The surface this nanobody covers is a patch of helices and neighbouring loops on its target, a DinB-like domain-containing protein from Bacillales. All structures and outcomes here are computed, and none is measured in a laboratory.

Target: MNRIEELVNEFAACNDWVKELTEVPEEELFQPIRKGKWSIAEIISHMTYCDRYVLEETIPQMKQDANLTTVDFEVINSKASAYAMIGVKAVQLVAEKLQIRNELVTVLREKTEQDFFATFILNGEEKDPYSGYPHTLFNYIAAFAWHDNHHKQQIDRFLLEKSK

Starting nanobody: QVQLQESGGGLVQPGGSLTLSCAASGYTFSDYLMGWFRQAPGKENEGVAAITPVYNAATYADSVKGRFTISRDNAKDTVYLRMNSLKPEDTAIYYCASHYPKDRERSYFDYWGQGTQVTVSS

Numbering runs sequentially along each chain, with no antibody scheme. Each round makes replacements in the template, the best binder so far, and is judged against it.

## Round 1

Binder Ala57, in CDR2, rests on the target's Lys79, and Phe109, in CDR3, on its Met85. What follows from valine in place of Ala57 and leucine in place of Phe109?

The variant is predicted to bind worse. Its position on the target becomes uncertain. Branched valine may crowd Lys79, or leucine may cover the methionine less well than an aromatic ring does.

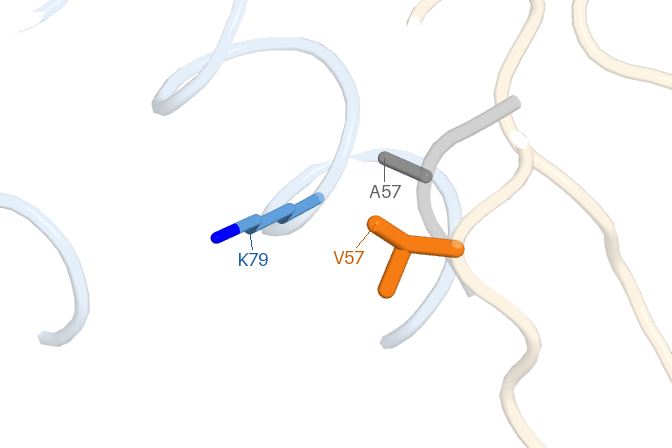
Valine in place of Ala57 near Lys79, with the old side chain gray, the new one orange and the target blue. Dashes in these pictures mark polar contacts in a single prediction; the discussion ignores those that don't recur across predictions.

## Round 2

What about proline in place of Ala57, against the target's Lys79, with phenylalanine in place of Arg106, which has no lasting contact?

This pair is predicted to be very harmful. No reliable arrangement of the complex emerges. Both replacements at 57 add bulk, hinting at a tight space, though the phenylalanine could also be responsible.

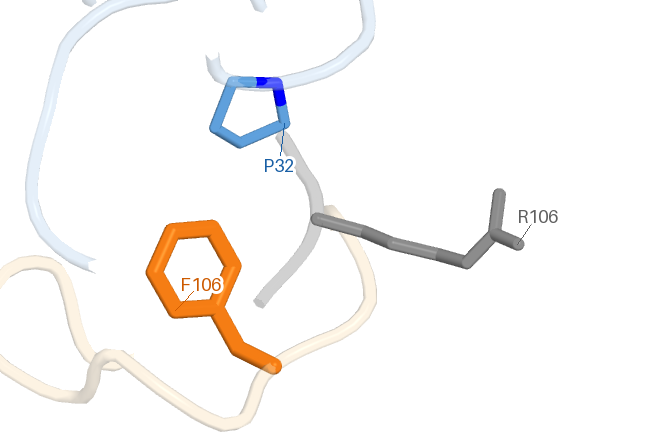
Phenylalanine in place of Arg106 near target Pro32, with the variant laid onto the earlier design's pose.

## Round 3

Binder Leu33 lies against the target's Met85, and Thr52 against its Ser78. How does the design fare with isoleucine in place of Leu33 and proline in place of Thr52?

The replacements are predicted to be harmless but no real improvement, so the template stays. Isoleucine still meets Met85, and proline touches both Ser78 and Ala82. Binder Tyr55 leaves the target's Glu74 and Val75, while binder Val54 settles on those residues and Ser78. One set of packing contacts seems to substitute for another.

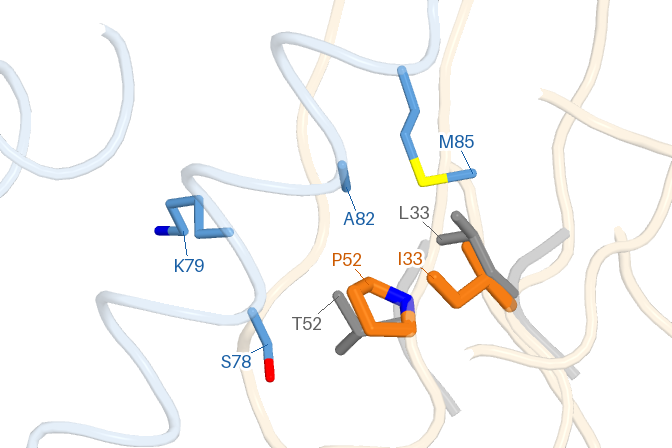
Proline in place of Thr52 and isoleucine in place of Leu33, with target Ser78, Lys79, Ala82 and Met85.

## Round 4

Leu33 packs against the target's Met85, while Ser107 grazes its Phe30, Pro32 and Met85. What happens with alanine in place of both Leu33 and Ser107?

Much worse binding is predicted. The binder has no clear placement. Since isoleucine is tolerated at 33, a plausible cause is that alanine is too short to cover Met85, although the change at 107 may contribute.

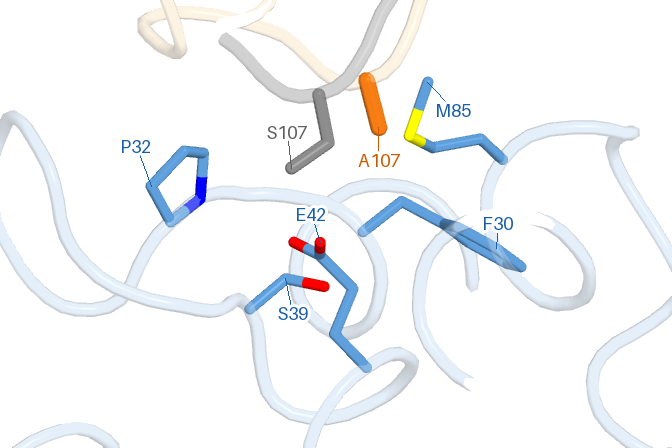
Alanine in place of Ser107, with target Phe30, Pro32, Ser39, Glu42 and Met85.

## Round 5

In CDR2, Thr52 contacts the target's Ser78, and Tyr55 its Glu74 and Val75. What is the effect of glycine in place of Thr52 and leucine in place of Tyr55?

The combination is predicted to be strongly harmful. Its contacts cannot be read with confidence. Glycine removes a side chain and may loosen the loop, while leucine offers the helix less surface than tyrosine.

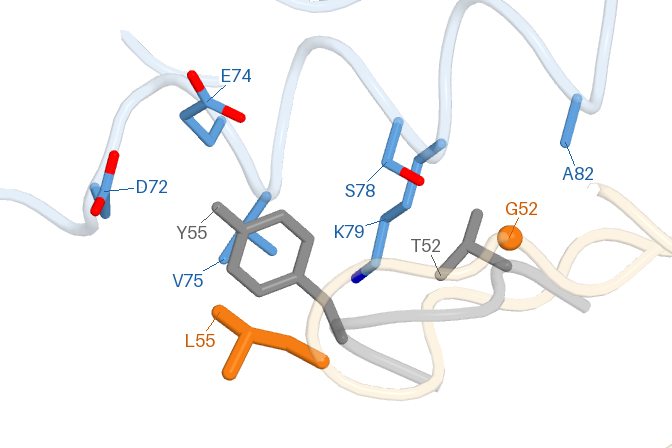
Leucine in place of Tyr55 and glycine in place of Thr52, with target residues including Glu74, Val75 and Ser78.

## Round 6

Tyr55 leans on the target's Glu74 and Val75, and Glu105 packs and forms a salt bridge with its Lys35. What comes of aspartate in place of Tyr55 and glycine in place of Glu105?

This design is predicted to bind far worse. The model finds no convincing way to seat it. Aspartate would bring negative charge near Glu74 and cover Val75 poorly, and glycine may make CDR3 too flexible.

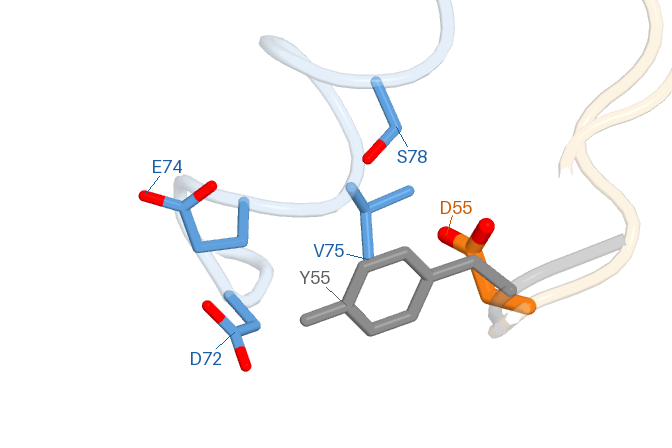
Aspartate in place of Tyr55 near target Asp72, Glu74, Val75 and Ser78, with the variant laid onto the earlier design's pose.

## Round 7

Binder Ala50 just reaches the target's Ala82 and Ile86, and Ala58 brushes its Lys79. How do isoleucine in place of Ala50 and aspartate in place of Ala58 affect things?

Together they are predicted to be very harmful. The complex is left poorly defined. Isoleucine may be too large to sit under the target helix, but this pair cannot separate the two effects.

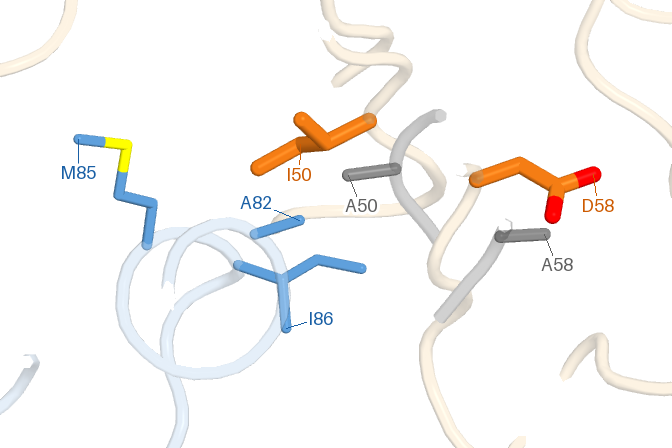
Isoleucine in place of Ala50 and aspartate in place of Ala58, with target Ala82, Met85 and Ile86.

## Round 8

Arg106 has no steady partner, and Ser107 lightly touches the target's Phe30, Pro32 and Met85. What do tyrosine in place of Arg106 and leucine in place of Ser107 do?

The prediction is for worse binding. Tyrosine skims Pro32, and leucine packs against the target's Phe30, Glu42 and Met85. The added packing does not explain the loss, though a greasy side chain beside charged Glu42 may be unfavorable.

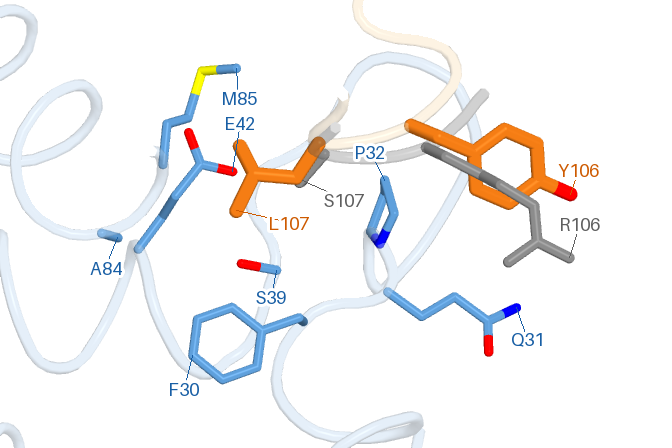
Leucine in place of Ser107 and tyrosine in place of Arg106, with target residues including Phe30, Pro32, Glu42 and Met85.

## Round 9

His99 sits against the target's Met85, and Glu105 has its salt bridge to Lys35. What results from valine in place of His99 and threonine in place of Glu105?

The pair is predicted to be helpful and becomes the template. Valine only grazes Met85, and threonine the target's Pro32 and Lys35, with no salt bridge. Elsewhere, binder Arg104 trades packing on the target's Gly36 for Met85, and binder Ser107 closes onto Phe30. The smaller side chains may let CDR3 settle more snugly.

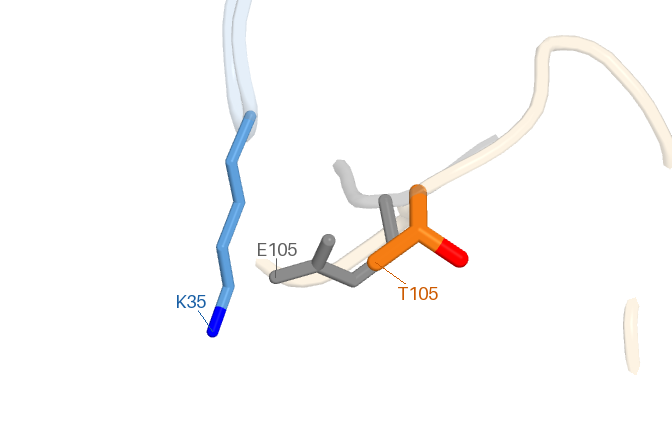
Threonine in place of Glu105 near target Lys35.

## Round 10

Binder Thr59 packs on the target's Ala82 and Tyr83, while Tyr108 skims its Phe30 and Met85. What happens with tryptophan in place of Thr59 and phenylalanine in place of Tyr108?

Far worse binding is predicted. No dependable binding position remains. Tryptophan probably overfills the space against the helix, though losing the tyrosine hydroxyl could matter too.

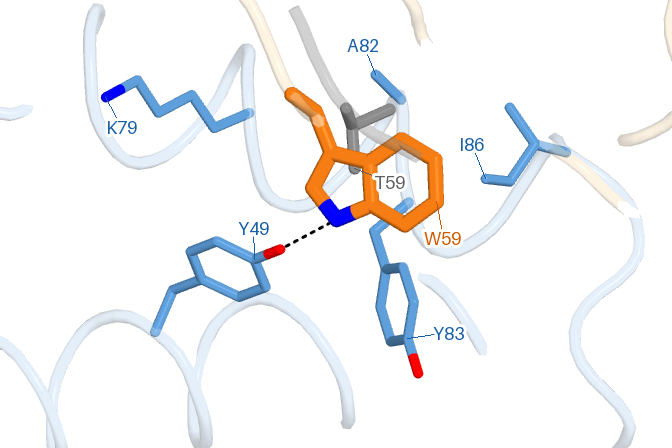
Tryptophan in place of Thr59, with target Tyr49, Lys79, Ala82, Tyr83 and Ile86.

## Round 11

What about methionine in place of both Thr59, which meets the target's Ala82 and Tyr83, and Val99, which brushes its Met85?

These replacements are predicted to be severely harmful. The interface is again uncertain. Two larger residues at 59 now accompany large losses, suggesting limited room, although neither is tested alone.

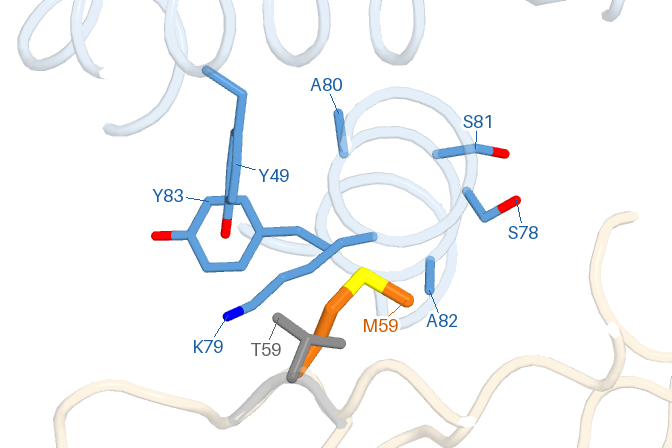
Methionine in place of Thr59 near target residues including Ala82 and Tyr83, with the variant laid onto the earlier design's pose.

## Round 12

Ala58 is in light contact with the target's Lys79, and Thr105 with its Pro32 and Lys35. How does the binder respond to valine in place of Ala58 and alanine in place of Thr105?

It is predicted to bind worse. Valine still just reaches Lys79, while alanine keeps the touch on Pro32 but loses Lys35. Position 105 may need enough side chain to meet the lysine, though valine's share is unknown.

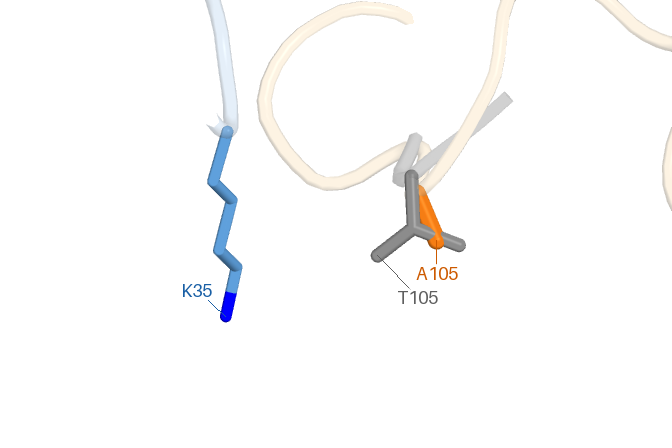
Alanine in place of Thr105 near target Lys35.

## Round 13

Ala58 grazes the target's Lys79. Ser107 now packs on the target's Phe30 and hydrogen-bonds to its backbone and to target Ser39. What follows from threonine in place of Ala58 and proline in place of Ser107?

The variant is predicted to bind better and takes over as the template. Threonine stays in light contact with Lys79, and proline keeps the packing on Phe30 without the hydrogen bonds. Binder Thr59 gains the target's Ile86, and binder Asp103 packs and forms a salt bridge with Lys35. Proline may stiffen CDR3 in a suitable shape, but the credit belongs to the pair.

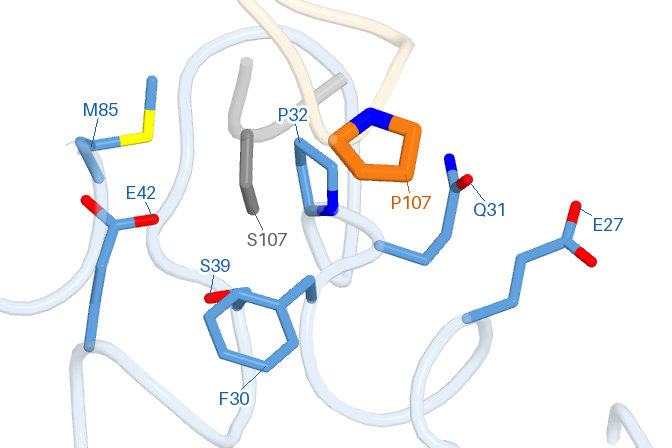
Proline in place of Ser107, with target residues including Phe30, Gln31, Pro32 and Ser39.

## Round 14

Thr58 brushes the target's Lys79, and Arg106 now skims its Gln31 and Pro32. What is the effect of aspartate in place of Thr58 and threonine in place of Arg106?

The change is predicted to be helpful, and both replacements enter the template. Asp58 hydrogen-bonds to Lys79 through its own backbone, Thr106 keeps the same light contacts, and binder Pro107 gains packing on Gln31. Adding an acid and removing an arginine may suit these lysine-bearing surfaces. The result also points to isoleucine at 50 as the problem in round 7, although the template has since changed.

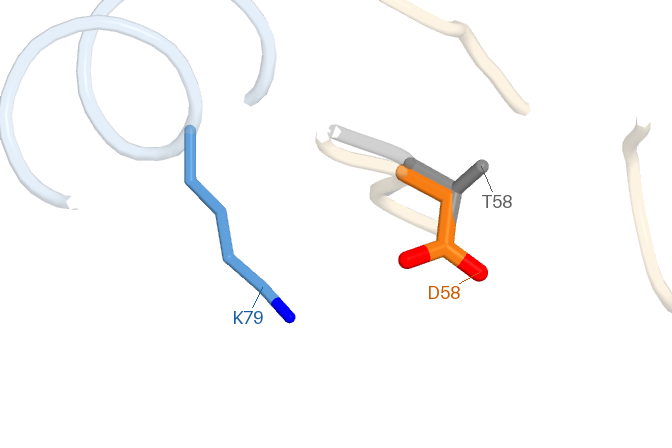
Aspartate in place of Thr58 near target Lys79.

## Round 15

Binder Tyr108 now just reaches the target's Glu27, and Asp110 has no consistent contact. What comes of glutamine in place of Tyr108 and alanine in place of Asp110?

The result is predicted to bind much worse. Neither new residue holds a target contact. Binder Ala57 loses its packing on the target's Ser78, Asp58 its hydrogen bond to Lys79, and Asp103 its salt bridge to Lys35. Such scattered losses suggest that one or both old residues support the binder's shape.

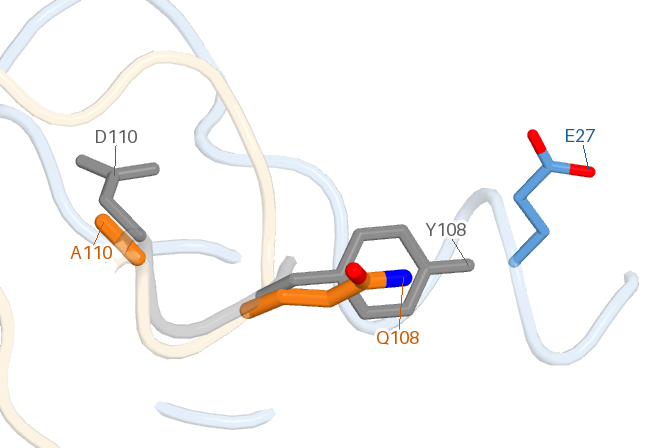
Glutamine in place of Tyr108 and alanine in place of Asp110, with target Glu27.

## The best design and the target's preferences

The best design comes from round 14 and carries Asp58, Val99, Thr105, Thr106 and Pro107. It has a confidently modelled interface and is predicted to bind far better than the starting nanobody.

Final nanobody: QVQLQESGGGLVQPGGSLTLSCAASGYTFSDYLMGWFRQAPGKENEGVAAITPVYNADTYADSVKGRFTISRDNAKDTVYLRMNSLKPEDTAIYYCASVYPKDRTTPYFDYWGQGTQVTVSS

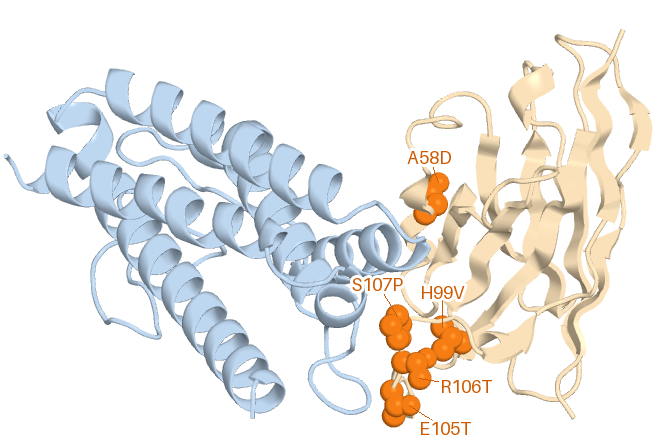
The whole final complex, with the target pale blue, the binder pale orange and the side chains that differ from the start as orange spheres.

Along the target's helix from Glu74 to Ile86, the predictions favor close, largely nonpolar packing. Binder Leu33, Phe109 and Arg104 cover Met85, while framework Phe37 packs on Ile86 and Gly47 hydrogen-bonds to its backbone. In CDR2, they favor tyrosine at 55, threonine or proline at 52, compact residues at 50, 57 and 59, and aspartate at 58 near the target's Lys79.

Around the target's Phe30 to Glu42, they favor complementary charges, with binder Asp103 facing Lys35 and Arg104 facing Glu42. Valine at 99, threonines at 105 and 106 and proline at 107 complete a CDR3 of modest side chains, with Tyr108 and Asp110 retained.

Every replacement comes paired, so individual preferences remain inferences. The predictions argue against added bulk at 50, 57 or 59, aromatic rings at 106, an acid at 55, and trimming 33, 52 or 105 to the smallest residues.